# A nanobody against a DUF2190 family protein

The target was a small protein of the DUF2190 family, and the sequence used may represent just one domain of it. Its site combined a partly hydrophobic patch on the strands with a more polar rim of loops. The binder was a 116-residue nanobody. Every structure and outcome described here was computed, and no binding was measured.

Target sequence: MAKNYAQDGKTIPLVNSGATDIQSGDPVVVGKLIAVAITDIPAGDTGDGFTEGVFLLPKVSADAVTAGAQVYLKDGKIQTDETDAVAAGIAWEDAPANTTVVEVKINV

Starting nanobody: QVQLQESGGGLVQAGGSLRLSCAASGNISSFIHMGWYRQAPGKEREFVAGIYRGGTDYADSVKGRFTISRDNAKNTVYLQMNSLKPEDTAVYYCAAIGRGRRTPYWGQGTQVTVSS

Computed backbone of the complex, before any changes:
């Protein structure tokens, strides 16, 4: 093992500096990556988030995505438009317009 | 299993208002999305409004006229429908999506009829 090995990088600390609670399963922006909160994280607390995996996340209803498409996170919702959004990963399923959730493999 | 019960539908004249309610048998904070769909005769079911932990989302056709809200204490989601138009006539369905299941739980539907 390299002497500078720290960890597998499968989780990241999430500091909730906002005014509202983060709940388990919520997508959270950490700079240029997203994490999915592992547990509830009350306002002012620190928890942990997954940096890998496939998660069912809210989606802009008007956006149609196909499996393998690059998707983005903005305002707690997955969208196809990258404008003012953070790359979330790859859609893991088709999610047509008029649907409101999509599976995403995050940070890929 | 989650059960959803809609109420508040009815007949109303154009320009009028209705408030739909959706009472859930489970804790509504456990859903990643709850919302309303509608289906007019001969048309596909279409998204109307949704509420998730990060906010709300509306179909373009109802923005500014409809408002979705929730009351966690009553385990209920509401759809306030203002400035109703004849084209809003449809059966309105409540839908909920759990954290590990992409298939919505559906209510039985409530009829909204807007006369001109």

Numbering runs sequentially along each chain rather than following an antibody scheme. The target's strands contributed Asp26, Leu56, Pro58, Lys77 and Val101, and its loops supplied Gln23, Ser24, Ser61, Asp75, Gly76, Glu93, Asn98 and Thr100. The nanobody met this surface with all three CDRs, while its framework residues Tyr37 and Phe47 hydrogen-bonded to the target's Asn98.

Each design was compared with the template, meaning the best design up to that point, initially the starting nanobody. Mutations always refer to the binder.

## Tyr52→Phe/Arg99→Ser/Arg102→Tyr

Tyr52→Phe/Arg99→Ser/Arg102→Tyr gave a large predicted loss, and the complex could not be modelled with confidence. In the template, Tyr52 of CDR2 lay against the target's Pro58, Gly76 and Lys77 and hydrogen-bonded to the Asp75 backbone. In CDR3, Arg99 bonded to the target's Gln23 and Ser24, and Arg102 formed salt bridges with its Glu93 and Glu103. The mutations removed a hydroxyl and two positive charges at once, so none could be blamed individually.

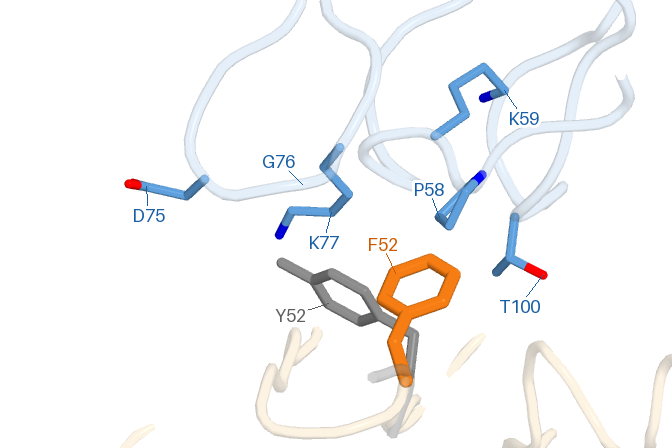
Tyr52→Phe laid onto the template's pose near the target's Pro58, Asp75, Gly76 and Lys77, with the old side chain gray, the new one orange and target residues blue. In every panel, a dashed line is a polar contact in that particular model; the text goes by what most predictions agree on, which may be fewer bonds.

## His33→Gly/Asp57→Asn/Arg102→Met

His33→Gly/Asp57→Asn/Arg102→Met was predicted to be tolerated, roughly matching the template without replacing it. The nanobody, however, sat differently. His33 of CDR1 had touched and hydrogen-bonded to the target's Thr100, whereas glycine made no consistent contact. Asp57 of CDR2 had engaged the target's Ser61 and Lys77, but asparagine turned to Thr100 and the Asn98 backbone. Met102 left the glutamates for the target's Thr66, Asp94 and Pro96. The result therefore said little about these mutations in the original pose.

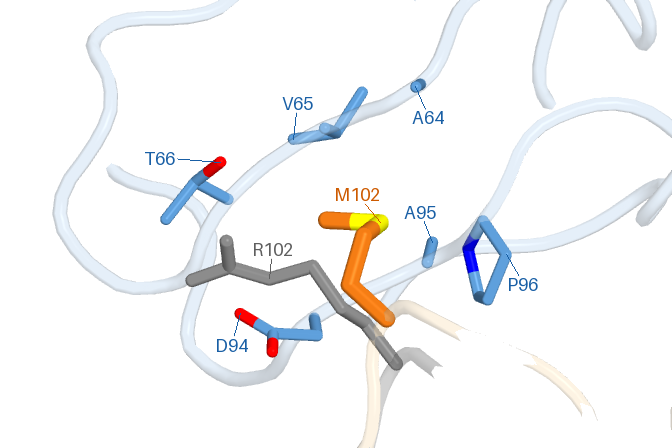
Arg102→Met near the target's Thr66, Asp94 and Pro96, with the old binder laid onto the new pose.

## His33→Lys/Gly54→Ser/Arg101→Gly

His33→Lys/Gly54→Ser/Arg101→Gly was predicted to be severely damaging, and no reliable pose emerged. Gly54 of CDR2 had only grazed the target's Asp75, and Arg101 of CDR3 had hardly reached its Leu56. His33, with its bond to the target's Thr100, had the most direct contact to lose, although replacing or introducing glycine can also reshape a loop.

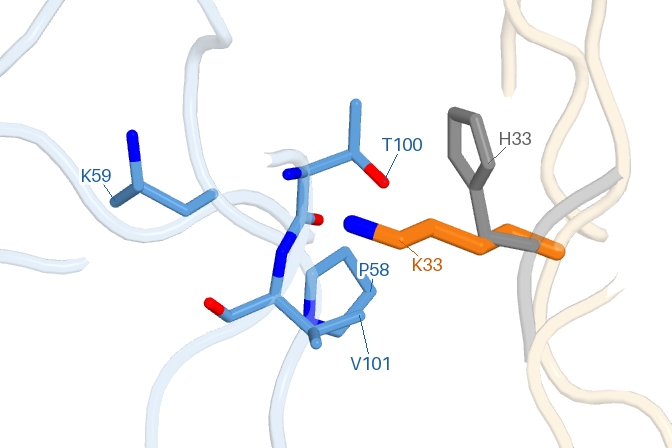
His33→Lys laid onto the template's pose beside the target's Pro58, Lys59, Thr100 and Val101.

## Tyr52→His

A large predicted loss followed Tyr52→His, which left the binder's placement uncertain. Tyrosine had spread its ring over the target's Pro58, Gly76 and Lys77. Histidine is aromatic too, but smaller and more polar, and it probably made a poorer cover for the proline ring and the aliphatic stem of the lysine.

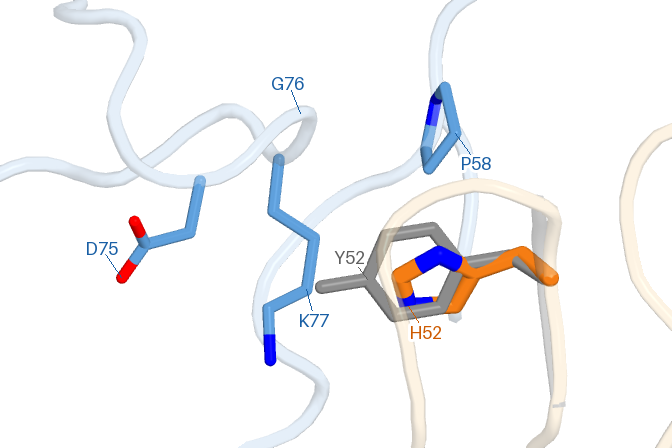
Tyr52→His superimposed on the template's pose, with the target's Pro58, Asp75, Gly76 and Lys77.

## His33→Ile/Arg53→Tyr/Arg102→Ser

For His33→Ile/Arg53→Tyr/Arg102→Ser, the predicted loss was large, with no dependable model of the complex. Arg53 of CDR2 had hydrogen-bonded to the target's Gln23 and paired with its Asp26. Replacing both arginines removed the charge partners of the target's Asp26, Glu93 and Glu103, while isoleucine could not reproduce the histidine's bond to Thr100. The separate contributions could not be untangled.

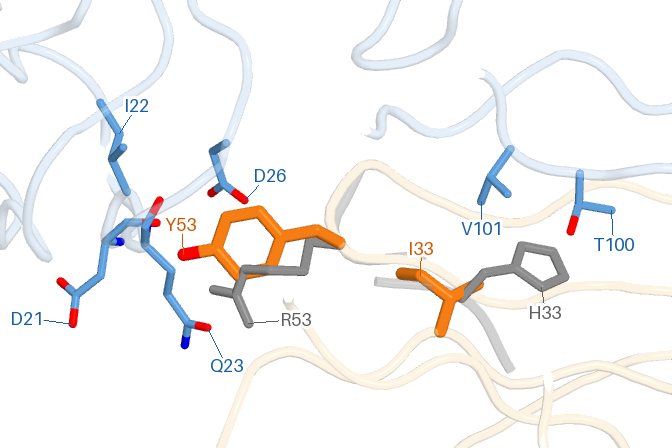
Arg53→Tyr and His33→Ile laid onto the template's pose near the target's Gln23, Asp26, Thr100 and Val101.

## His33→Lys

On its own, His33→Lys was predicted to be highly damaging, and the binder found no convincing position. This mutation was thus sufficient for a loss like that of the earlier design containing it. Histidine had fitted against the target's Thr100, and a long, charged lysine may have been hard to accommodate there, particularly with the target's Lys59 nearby.

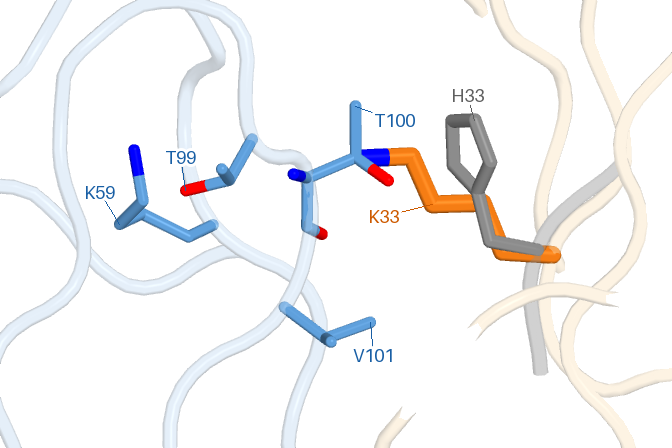
His33→Lys overlaid on the template's pose, with the target's Lys59, Thr99, Thr100 and Val101.

## Asp57→Asn

Asp57→Asn brought a large predicted loss and no trustworthy pose. Aspartate had hydrogen-bonded to the target's Ser61, including its backbone, and formed a salt bridge with Lys77. Asparagine keeps the shape but removes the charge and exchanges an acceptor oxygen for a donor group, which plausibly upset this arrangement. Its earlier tolerance had come with other mutations and a different pose.

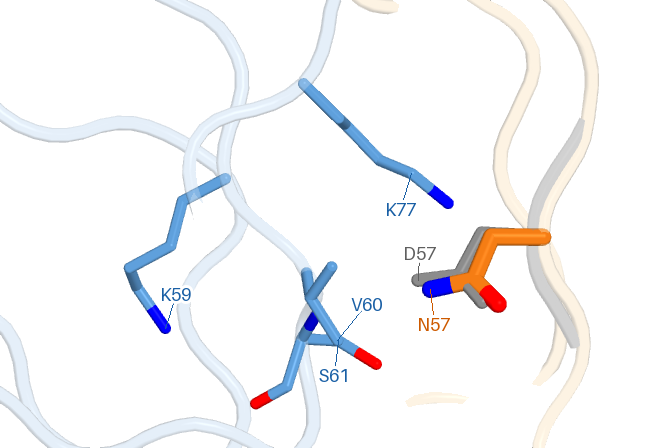
Asp57→Asn placed on the template's pose beside the target's Lys59, Val60, Ser61 and Lys77.

## Gly54→Tyr

Gly54→Tyr was predicted to be damaging, though less so than the preceding mutation. Where glycine had merely brushed the target's Asp75, tyrosine lay against Asp26 and hydrogen-bonded to it. The binder's arginines at 53 and 102 also gained some packing. However, its Tyr52 lost the target's Asp75 and Gly76, and its Ile32, in CDR1, lost Leu56. The added bulk seemed to buy contacts at the rim at the expense of the central fit.

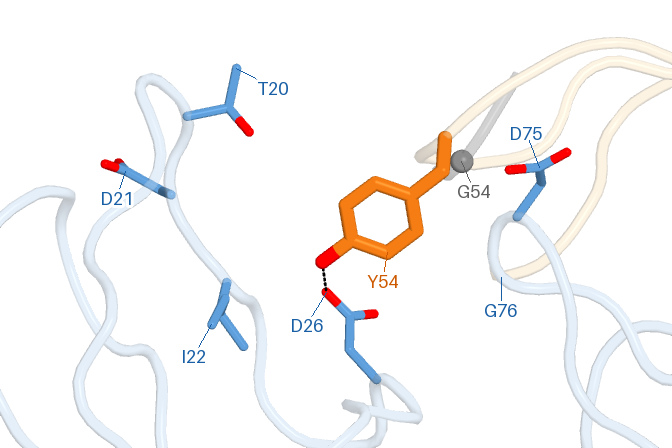
Gly54→Tyr with the target's Asp21, Ile22, Asp26, Asp75 and Gly76.

## Arg102→Lys

Arg102→Lys produced a predicted gain and became the template. Lysine kept the packing and salt bridge with the target's Glu93, gave up the bridge to Glu103, and newly rested against Leu56. Elsewhere, the binder's Asp57 lost a hydrogen bond to the target's Ser61. The slimmer side chain may have suited a spot where an acid and a leucine lay together, offering its charged tip to one and its methylenes to the other.

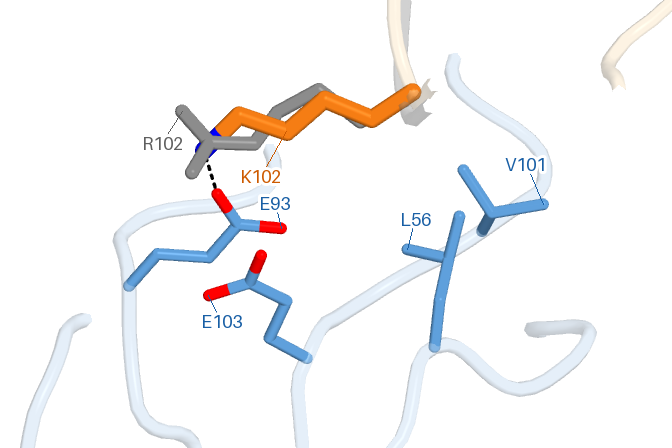
Arg102→Lys among the target's Leu56, Glu93, Val101 and Glu103.

## Gly54→Tyr with Lys102

Added to the Lys102 template, Gly54→Tyr gave a predicted loss. Tyrosine again reached past glycine's faint contact with the target's Asp75 to bind Asp26. The binder's Thr56 and Asp57 gained hydrogen bonds to the target's Lys77 and Ser61, respectively, but Asp57 lost its salt bridge, Tyr52 left Gly76, and Ile32 left Leu57. In both backgrounds, the ring appeared to unsettle the packing of binder residues 32 and 52.

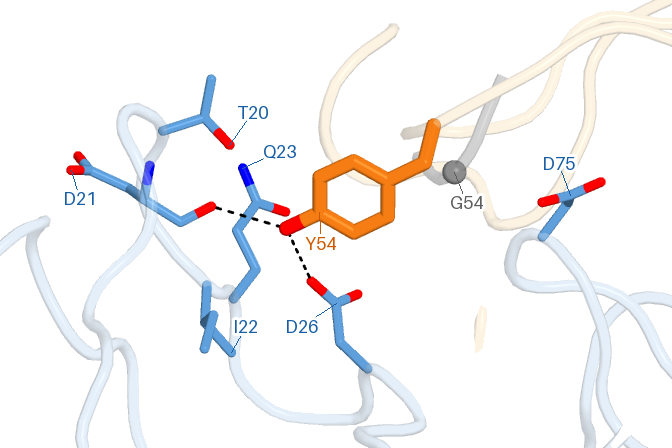
Gly54→Tyr near the target's Asp21, Gln23, Asp26 and Asp75.

## Ile32→Tyr

Ile32→Tyr was predicted to be strongly damaging. In this template, isoleucine nestled among the target's Leu56, Leu57, Pro58 and Val101. Tyrosine retained Leu57 and Pro58 and bonded to the Leu56 backbone, but no longer packed against Leu56 or Val101. The binder also lost the Asp57 salt bridge and the packing of Lys102 on the target's Glu93. New hydrogen bonds from its Arg45, Thr56 and Asp57 did not compensate, suggesting that the hydrophobic patch suited a compact aliphatic group better than a long, flat ring.

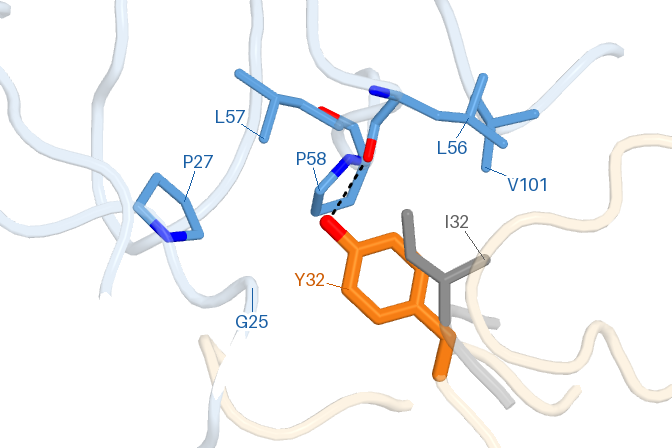
Ile32→Tyr against the target's Leu56, Leu57, Pro58 and Val101.

## Arg53→Ser

Arg53→Ser was predicted to be advantageous and was carried forward alongside Lys102. In this template, arginine had stretched across the target's Gln23 and Asp26, forming a salt bridge with the latter and bonding to the Asp21 backbone. Serine simply hydrogen-bonded to Asp26, and the binder's Asp57 recovered its lost bond to the target's Ser61. Exposed salt bridges often contribute little, and a short polar residue may have let CDR2 settle more comfortably.

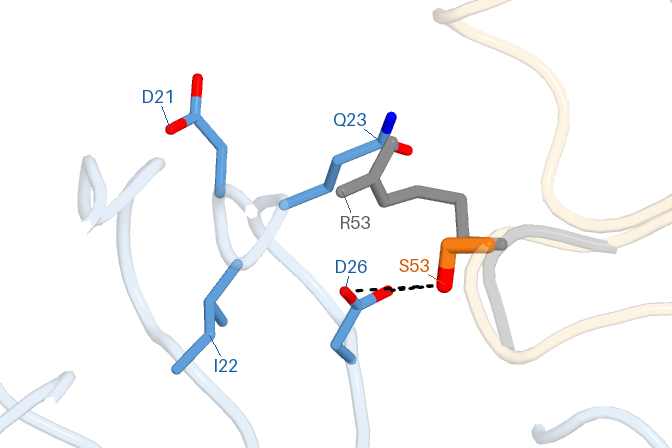
Arg53→Ser beside the target's Asp21, Ile22, Gln23 and Asp26.

## Tyr52→Asp

With Tyr52→Asp came a large predicted loss, and the complex could not be placed reliably. The mutation removed the ring covering the target's Pro58, Gly76 and Lys77 and put a negative charge near its Asp75. Any attraction to Lys77 was apparently insufficient. As with histidine, a smaller, more polar residue seemed ill suited to this surface.

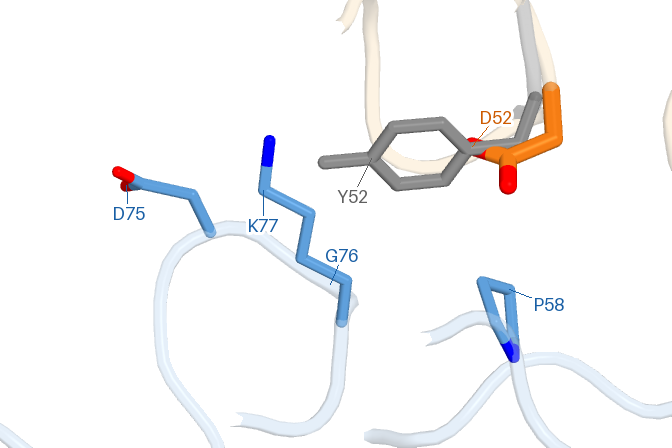
Tyr52→Asp laid onto the template's pose at the target's Pro58, Asp75, Gly76 and Lys77.

## His33→Val

His33→Val was predicted to be tolerated, leaving the template unchanged. Valine still packed against the target's Thr100 but could not hydrogen-bond to it, and the binder's Ile32 lost contact with the target's Leu57. The histidine's hydrogen bond therefore looked dispensable, and the trouble with lysine more likely lay in its length or charge.

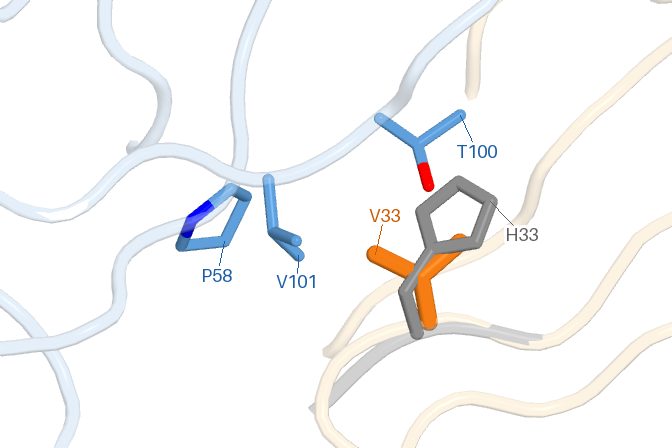
His33→Val next to the target's Pro58, Thr100 and Val101.

## His33→Val/Tyr52→Phe/Ile97→Val

His33→Val/Tyr52→Phe/Ile97→Val yielded a predicted gain, and all three mutations entered the template. Val33 now touched the target's Pro58 as well as Thr100. Phe52 kept tyrosine's packing on Pro58, Gly76 and Lys77 without the bond to Asp75, and Val97 of CDR3 retained isoleucine's contact with the target's Val101. In the framework, Tyr37 gained packing on the target's Asn98, and Arg45 bonded to it through its own backbone.

The binder's Ile32 lost the target's Leu57, while Asp57 lost a bond to Ser61 and exchanged its salt bridge with Lys77 for packing. Slightly smaller apolar side chains may have allowed closer seating. Val33 alone had been neutral, but neither other mutation was isolated, so the gain belonged to the combination.

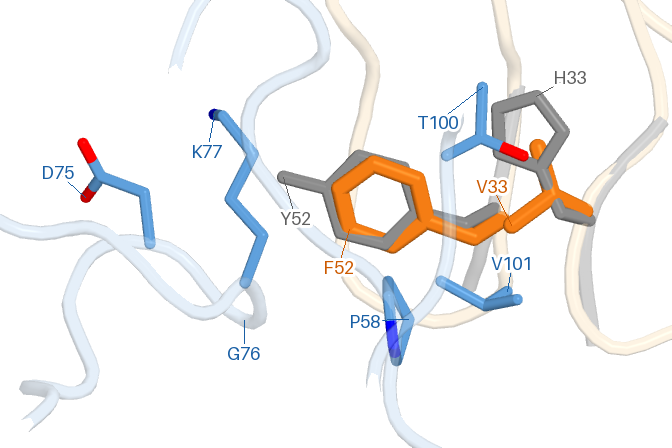
Tyr52→Phe and His33→Val with the target's Pro58, Gly76, Lys77, Thr100 and Val101.

## Ser53→Leu

Ser53→Leu resulted in a predicted loss. Serine had touched the target's Gln23 and hydrogen-bonded to Asp26. Leucine packed against both and against Ile22, and the binder's Asp57 regained its salt bridge with the target's Lys77. Even so, setting a hydrophobic group against a carboxylate in place of a hydrogen-bond donor probably cost more than these contacts returned.

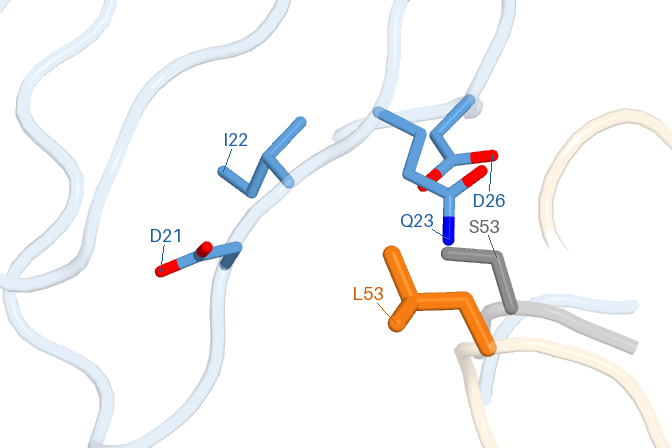
Ser53→Leu near the target's Asp21, Ile22, Gln23 and Asp26.

## Asp57→Pro

Asp57→Pro was predicted to be severely damaging, leaving no credible pose. Aspartate had still bonded to the target's Ser61 backbone and lain against Lys77. Proline has no side-chain acceptor and constrains the binder's own backbone, and either property could have disrupted this end of CDR2.

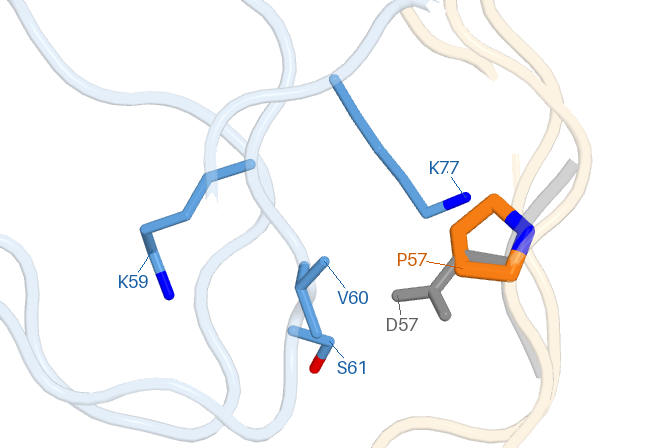
Asp57→Pro overlaid on the template's pose, with the target's Lys59, Val60, Ser61 and Lys77.

## The resulting nanobody and its site

The best design carried His33→Val/Tyr52→Phe/Arg53→Ser/Ile97→Val/Arg102→Lys. It represented a large predicted gain over the starting nanobody, and its interface was modelled with confidence.

Final sequence: QVQLQESGGGLVQAGGSLRLSCAASGNISSFIVMGWYRQAPGKEREFVAGIFSGGTDYADSVKGRFTISRDNAKNTVYLQMNSLKPEDTAVYYCAAVGRGRKTPYWGQGTQVTVSS

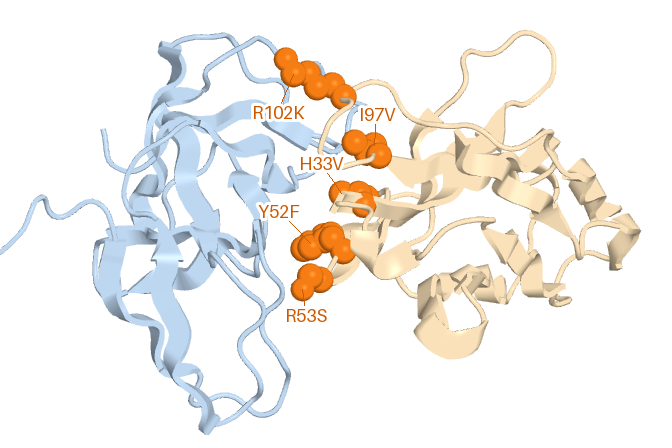
The whole final complex, with the target pale blue, the binder pale orange and the side chains that differ from the start as orange spheres.

The predictions favored an apolar centre on the binder: Ile32 against the target's Leu56, Pro58 and Val101, valines at 33 and 97 against Thr100 and Val101, and a six-membered aromatic ring at 52 over Pro58, Gly76 and Lys77. Around it, they favored a small hydrogen-bond donor at 53 for the target's Asp26, aspartate at 57 for the Ser61 backbone, and lysine at 102 for Glu93 and Leu56. The framework's Tyr37, Arg45 and Phe47 held the target's Asn98 but were never varied, and Arg99, bonded to the Ser24 backbone, was never changed alone.

In this pose, the predictions disfavored tyrosine at binder positions 32 and 54, lysine at 33, histidine or aspartate at 52, leucine at 53, and asparagine or proline at 57. They generally preferred a well-seated hydrophobic centre to extra contacts at the rim.